User: An isoleucine on a target helix, touched by three binder side chains at once, stands out at this site on the bacterial nucleoid-associated protein GEU71_14350.

The target is: MQKMMKQAQKMAAEMQKAQDALAEVEVEGQAGGGAVKVVATGDQRIVRVDIAGDMFDGVPDKDDIEILADTVTAAVNDALEKSREAQAEAMGPLAGGLGGMGLPGM

The starting binder is: SSSSSSSAAEEAARAQRVNQLLNKIRALYLVYQNYPFPDPDHAERREQFKEELKESLRRAARKLPPEDREEVEDVIDFLFDS

Computed backbone of the complex, before any changes:
Amino acid sequence: MQKMMKQAQKMAAEMQKAQDALAEVEVEGQAGGGAVKVVATGDQRIVRVDIAGDMFDGVPDKDDIEILADTVTAAVNDALEKSREAQAEAMGPLAGGLGGMGLPGM
Amino acid sequence: SSSSSSSAAEEAARAQRVNQLLNKIRALYLVYQNYPFPDPDHAERREQFKEELKESLRRAARKLPPEDREEVEDVIDFLFDS
């Protein structure tokens, strides 16, 4: 009883630490050949968008703004994909050991 | 009958679409806040830039059910117009 309760408490604490650590992990997505870069956290929050200063020649017109919006959307999607990959790596000691396991799809 | 299990999956997919659009709204709001206009007297162009970003987001919101769309459009107006 007491031993099992301590293991459950330790496991719950370790899971909370992993979730807290994901909030501190930053990943970067990009689109438009790097013209737009988006920074997200490991828990999938958008924290910054960087736009290359030379993405447009001067002040963007209506067509440029549509391109910008589409490019930002693509960069957000790329960043969130990388955030999901960081989550998978943080939760996966098994992923780190799979290289030697030899269980290819029995 | 499997209607309850199908309903839960539909609600999850609907919530995911709303969250994806909220992420786009946040990203484009950060773009608007930080875009480096080369001339501080470009207030009219800055307003036009804002309105075009909002229109892009409203087009995406039109794909949502009416109740979700109204909520998302309120968020767009709150962030960009305050």

How do they fit together?

Expert: That isoleucine is the target's Ile65, which meets the binder's second helix. The binder's first helix lies across target residues including Ile46, Val49, Ile51 and Val72, and its connecting loop reaches Val59 and Pro60. Every structure and binding effect here comes from a computer prediction, not a measurement.

User: What does Arg59→Lys do in the binder's second helix?

Expert: It is predicted to be neutral, so the starting design remains the current lead. Arginine forms a salt bridge with the target's Glu66, while lysine keeps the charge but finds no stable partner. The bridge appears dispensable.

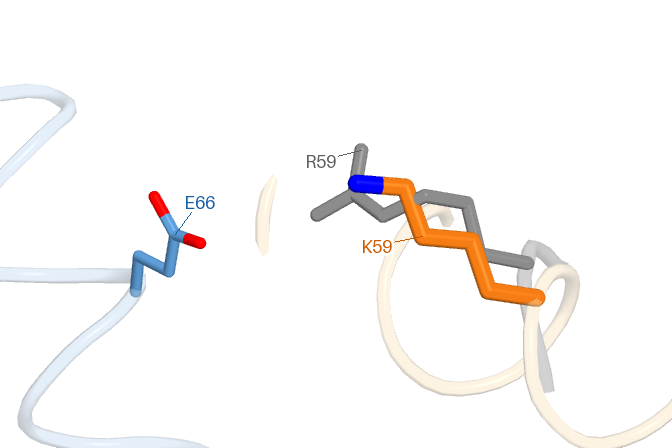
Arg59→Lys near the target's Glu66, with the old side chain in gray, the new one in orange and target residues in blue. Throughout, dashed lines are the polar contacts of just the one model drawn; some don't hold up in repeat predictions, and the text doesn't count them.

User: And Leu30→Glu, in the first helix?

Expert: Computed binding drops sharply. Leucine rests against Arg48 and Val49 on a target strand, but the mutant cannot be placed reliably. Despite the nearby arginine, this spot probably needs nonpolar packing more than an opposite charge.

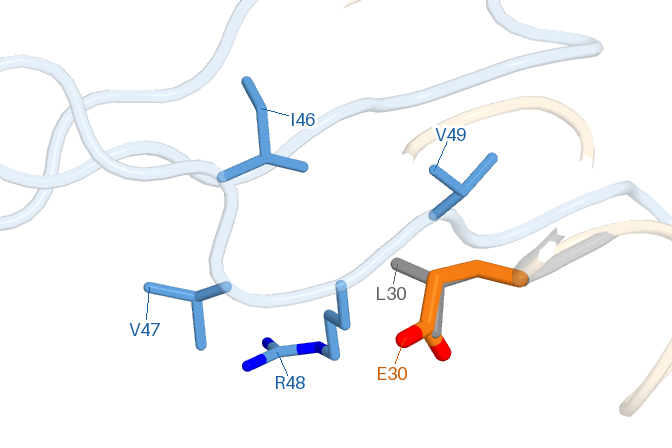
Leu30→Glu with the target's Ile46, Val47, Arg48 and Val49.

User: How does Phe49→Met, in the second helix, fare?

Expert: It is predicted to be beneficial and becomes the current lead. Phenylalanine touches the target's Pro60, Ile65 and Leu68, whereas methionine keeps only Ile65, and the binder's Arg59 loses its salt bridge. A flexible side chain may fit more comfortably than a rigid ring, though the contacts don't explain the gain.

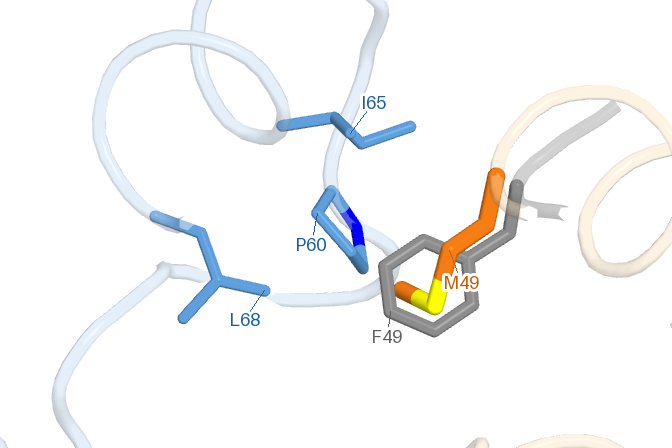
Phe49→Met with the target's Pro60, Ile65 and Leu68.

User: What about Gln48→Tyr next door?

Expert: Computed binding goes up, and the current lead now carries Gln48→Tyr/Phe49→Met. Glutamine only grazes the target's Lys62 and Ile65, while tyrosine packs against both. Its ring probably covers the isoleucine and the lysine's carbon chain well enough to outweigh the binder's Phe37 and Pro38 leaving the target's Val59.

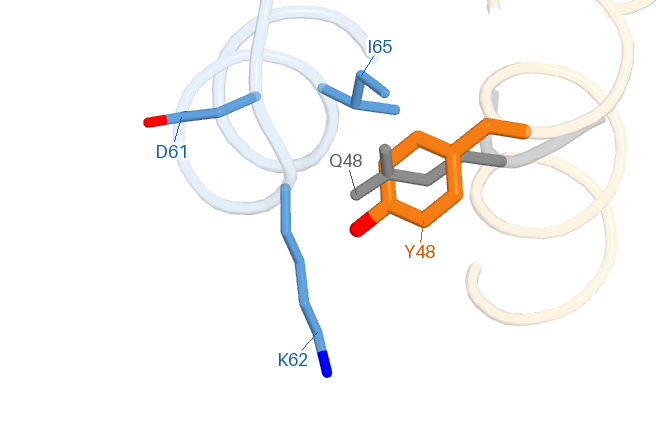
Gln48→Tyr with the target's Asp61, Lys62 and Ile65.

User: What happens with Glu52→Trp, a turn further along?

Expert: This is predicted to be strongly deleterious. Glutamate packs against the target's Lys62 and Ile65, close to the like-charged Glu66. Tryptophan keeps that packing and adds Asp61, but its bulk seems to displace other residues: the binder's Tyr48 leaves Lys62 and Phe37 leaves Pro60. A hydrogen bond from the binder's Arg26 to the target's Ile46 backbone also disappears.

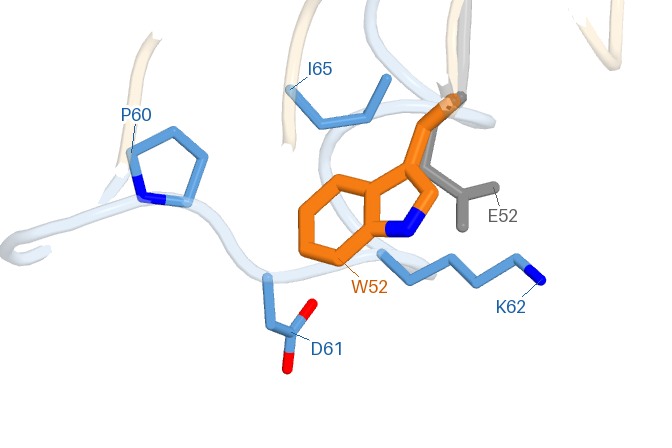
Glu52→Trp with the target's Pro60, Asp61, Lys62 and Ile65.

User: And Ala27→Ile, in the first helix?

Expert: Computed binding falls steeply. Alanine lightly touches the target's Ile46, Val49, Val72 and Val76, and isoleucine yields no dependable bound arrangement. The surroundings are hydrophobic but may have little spare room.

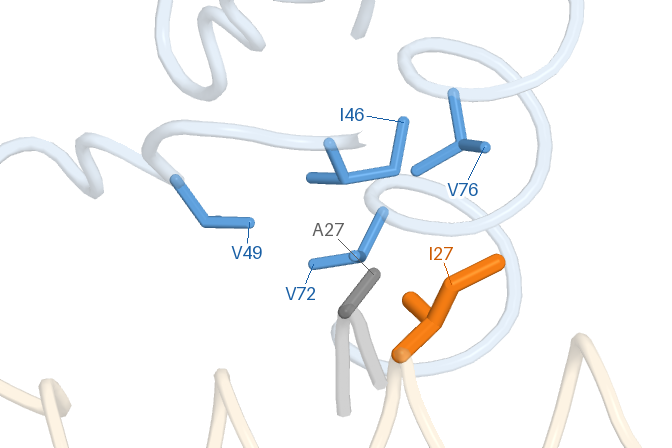
Ala27→Ile with the target's Ile46, Val49, Val72 and Val76.

User: What does Tyr35→Trp do in the loop?

Expert: It brings a large predicted loss. Tyrosine spans the target's Ile51, Pro60 and Leu68, while tryptophan keeps only Leu68. The binder's Phe37 picks up Ile51 and Phe56, and the Arg26 hydrogen bond goes. The loop apparently rearranges around the different ring.

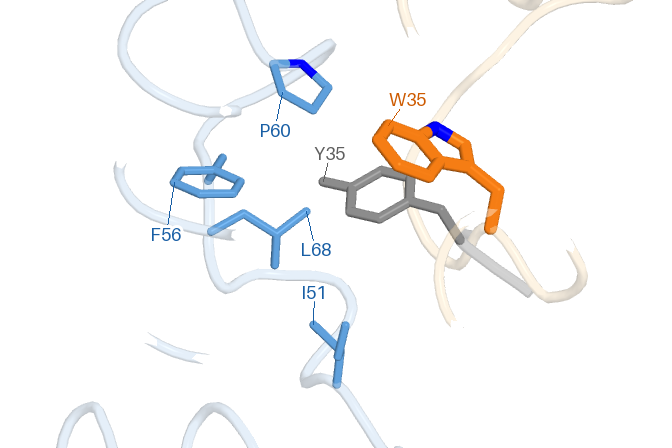
Tyr35→Trp with the target's Ile51, Phe56, Pro60 and Leu68.

User: How about Ala27→Pro?

Expert: Computed binding goes far down. Proline presses on the target's Ile46 and Val76, but the binder's Asn23, Leu30 and Val31 lose Ile46, Arg48 and Val49, respectively. The ring probably takes too much space, and proline also tends to distort helices.

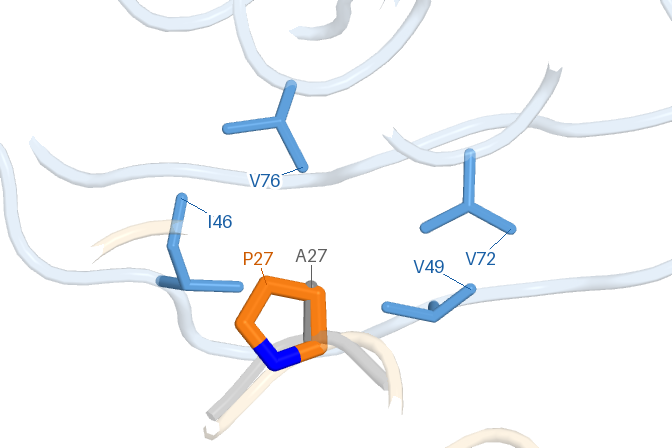
Ala27→Pro with the target's Ile46, Val49, Val72 and Val76.

User: And Glu52→Gln?

Expert: The mutation is predicted to be neutral, and the current lead keeps glutamate. Glutamine removes the like-charge pairing with the target's Glu66 and retains Ile65, but loses Lys62. These effects may cancel, or size may simply matter more than charge here.

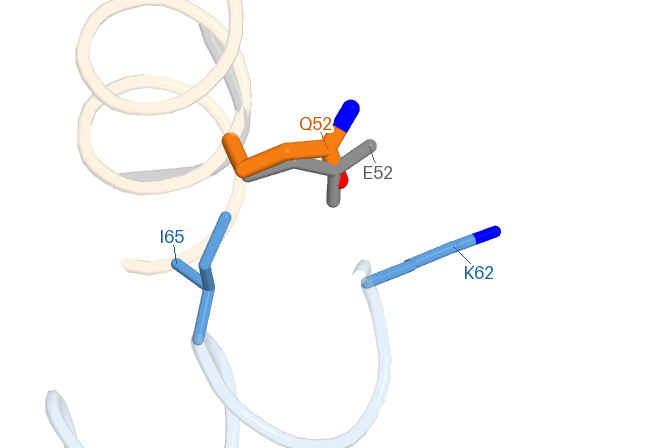
Glu52→Gln with the target's Lys62 and Ile65.

User: What comes of Leu53→Ile, in the second helix?

Expert: It is predicted to be highly deleterious. Leucine packs against the target's Ile65, whereas isoleucine makes no lasting contact. The binder's Tyr35 also loses Ile51, and Arg26 its hydrogen bond. Branching nearer the backbone probably changes both the side chain's reach and the way the helix sits.

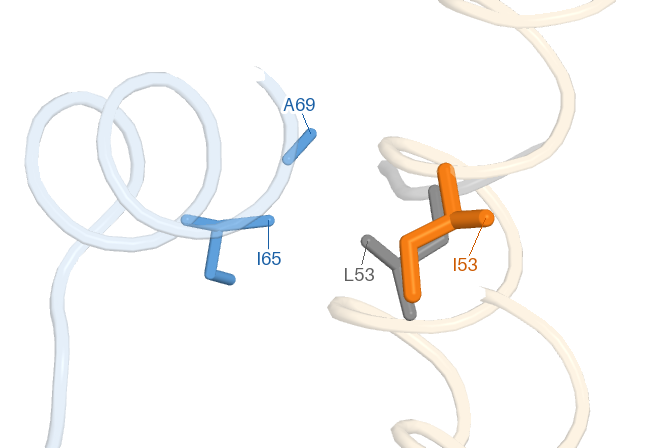
Leu53→Ile with the target's Ile65 and Ala69.

User: What about Tyr48→Phe?

Expert: Computed binding is essentially unchanged, so tyrosine stays. Both rings lie against the target's Lys62 and Ile65, suggesting that the ring does the work and the hydroxyl adds little.

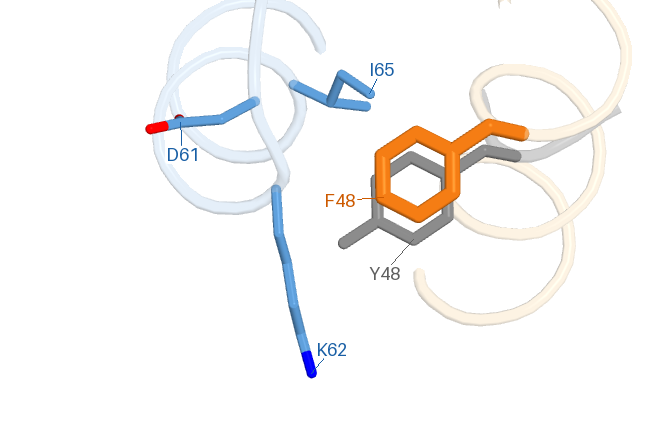
Tyr48→Phe with the target's Asp61, Lys62 and Ile65.

User: And Pro36→Ala, in the loop?

Expert: A large decline in binding is predicted. Proline just brushes the target's Gly53, and alanine has no consistent contact. The binder's Phe37 and Pro38 regain Val59, but Tyr35 loses Ile51, Leu30 loses Arg48 and the Arg26 hydrogen bond breaks. Proline's restricted backbone probably holds the loop in shape.

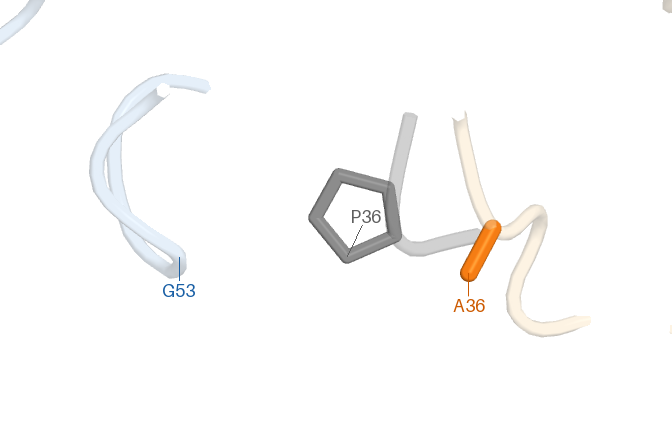
Pro36→Ala with the target's Gly53.

User: How does Ala27→Val turn out?

Expert: It is predicted to be severely deleterious. Valine packs against the target's Val72 and Val76, but the binder's Asn23, Leu30 and Val31 lose the same contacts as in the Ala27→Pro mutant. Even two extra methyl groups seem enough to prop the helix away.

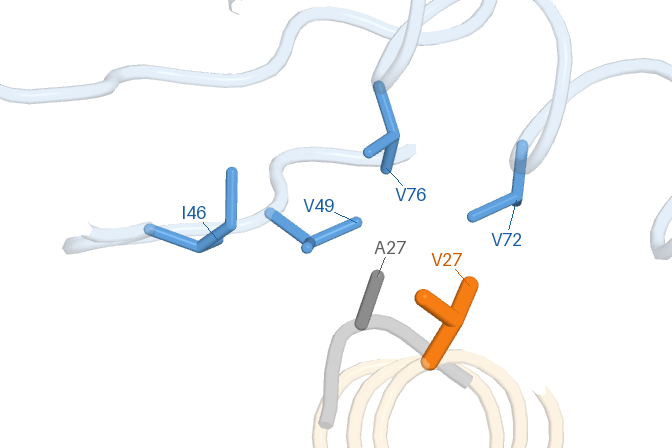
Ala27→Val with the target's Ile46, Val49, Val72 and Val76.

User: What about Val31→Pro, in the first helix?

Expert: Computed binding plunges. Valine nestles among the target's Val49, Ile51, Leu68 and Val72, while the mutant has no trustworthy placement. Proline likely fits this hollow poorly, and it lacks the backbone hydrogen that helps hold a helix together.

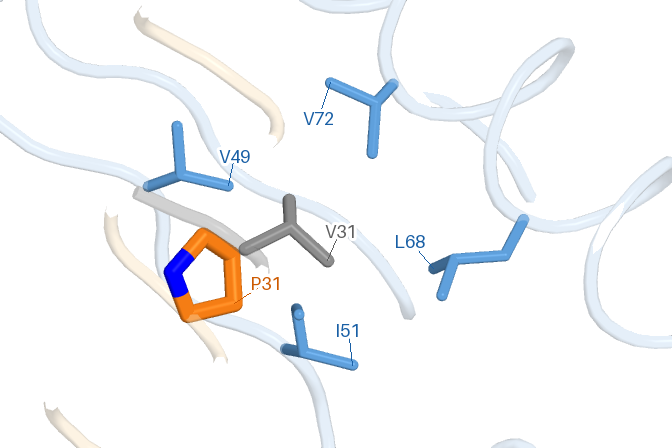
Val31→Pro, laid onto the earlier design's pose, with the target's Val49, Ile51, Leu68 and Val72.

User: And Tyr35→Phe?

Expert: The predicted effect is strongly deleterious. Phenylalanine keeps the target's Leu68 but trades Ile51 and Pro60 for Phe56, and the binder shifts. Its Lys24 swaps packing on Thr73 for a hydrogen bond to Asn77, Ala27 gains Ile46 and Leu53 gains Ala69, while Leu28 loses Ala69 and Arg26 its hydrogen bond. Both replacement rings lose Ile51 and Pro60, so tyrosine's exact shape seems important, although no hydrogen bond explains the need for its hydroxyl.

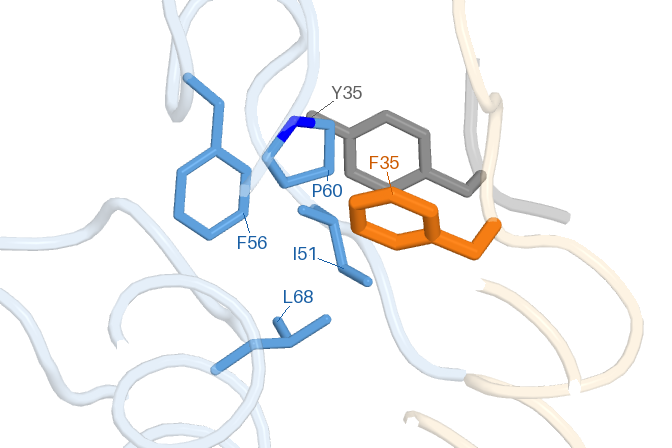
Tyr35→Phe with the target's Ile51, Phe56, Pro60 and Leu68.

User: What does Val31→Ile do?

Expert: Computed binding goes down by a wide margin. Isoleucine retains the target's Val49, Ile51 and Leu68 but loses Val72. The binder's Tyr35 leaves Leu68 and hydrogen-bonds to the Gly58 backbone, Phe37 moves from Pro60 to Val59, and the Arg26 hydrogen bond is lost. The hollow appears closely matched to valine.

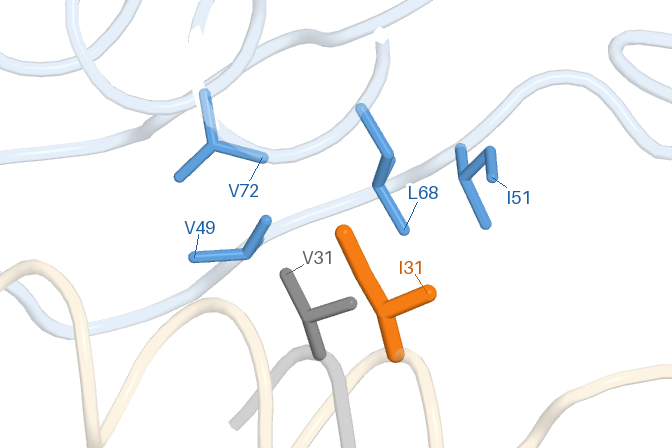
Val31→Ile with the target's Val49, Ile51, Leu68 and Val72.

User: How about Pro36→Leu?

Expert: This mutation is predicted to be very deleterious. Proline's light touch on the target's Gly53 gives way to glancing contacts with Ile65 and Leu68. The binder's Met49 gains Pro60, but Tyr35 loses it, Leu30 leaves Arg48 and the Arg26 hydrogen bond disappears. As with alanine, lost loop rigidity is a plausible cause.

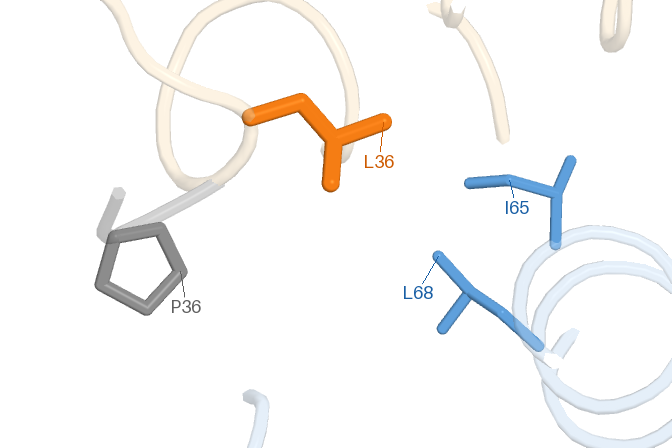
Pro36→Leu, with the old binder laid onto the new pose, beside the target's Ile65 and Leu68.

User: And Ala27→Leu?

Expert: Computed binding is much lower. Alanine's light fit among the target's Ile46, Val49, Val72 and Val76 gives way to an uncertain placement. Leucine suits helices well, so size is the likeliest problem shared by all four replacements.

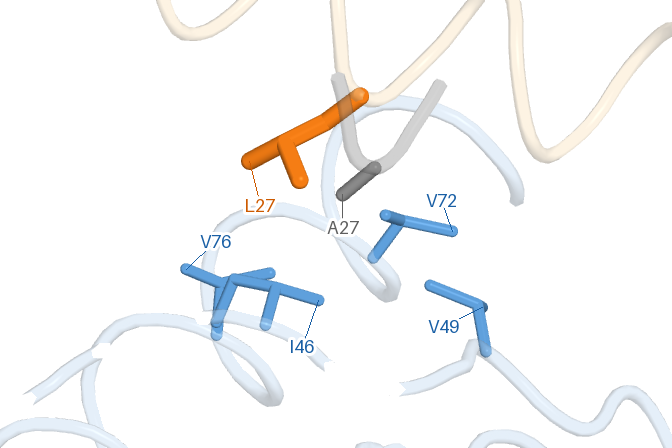
Ala27→Leu with the target's Ile46, Val49, Val72 and Val76.

User: Which design comes out best, and what does this target want from a binder?

Expert: The best is Gln48→Tyr/Phe49→Met, which has a confidently modelled interface and better predicted binding than the start.

Its sequence is: SSSSSSSAAEEAARAQRVNQLLNKIRALYLVYQNYPFPDPDHAERREYMKEELKESLRRAARKLPPEDREEVEDVIDFLFDS

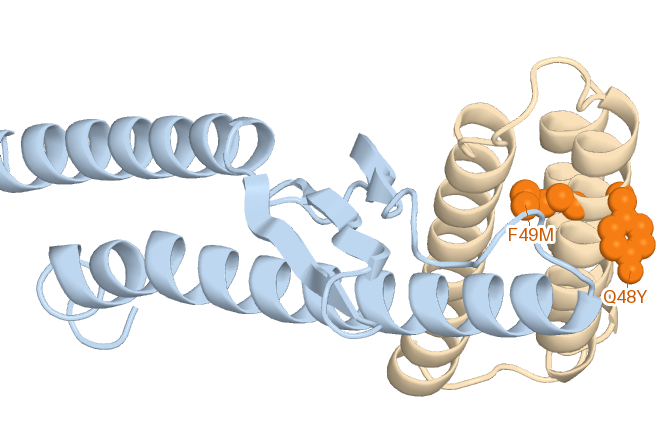
The whole final complex, with the target in pale blue, the binder in pale orange and the side chains at positions 48 and 49 as orange spheres.

The predictions favor closely fitted nonpolar packing. On the binder's first helix, that means a small alanine at 27, leucine at 30 against the target's Arg48 and Val49, and valine at 31 in the hydrophobic hollow. In the loop, they favor Tyr35 across the target's Ile51, Pro60 and Leu68, with Pro36 probably steadying it. Many of the poorer mutants lose the hydrogen bond from the binder's Arg26 to the target's Ile46, though no mutation tests it directly.

Around the target's Ile65, the predictions favor tyrosine or phenylalanine at binder position 48, glutamate or glutamine at 52, leucine at 53, and methionine at 49, which also reaches Leu68 in the final model. The salt bridge to the target's Glu66 seems optional. They disfavor extra bulk at 27, 31 or 52, glutamate at 30, proline at 27 or 31, replacing Pro36, and even close substitutes at 35 and 53.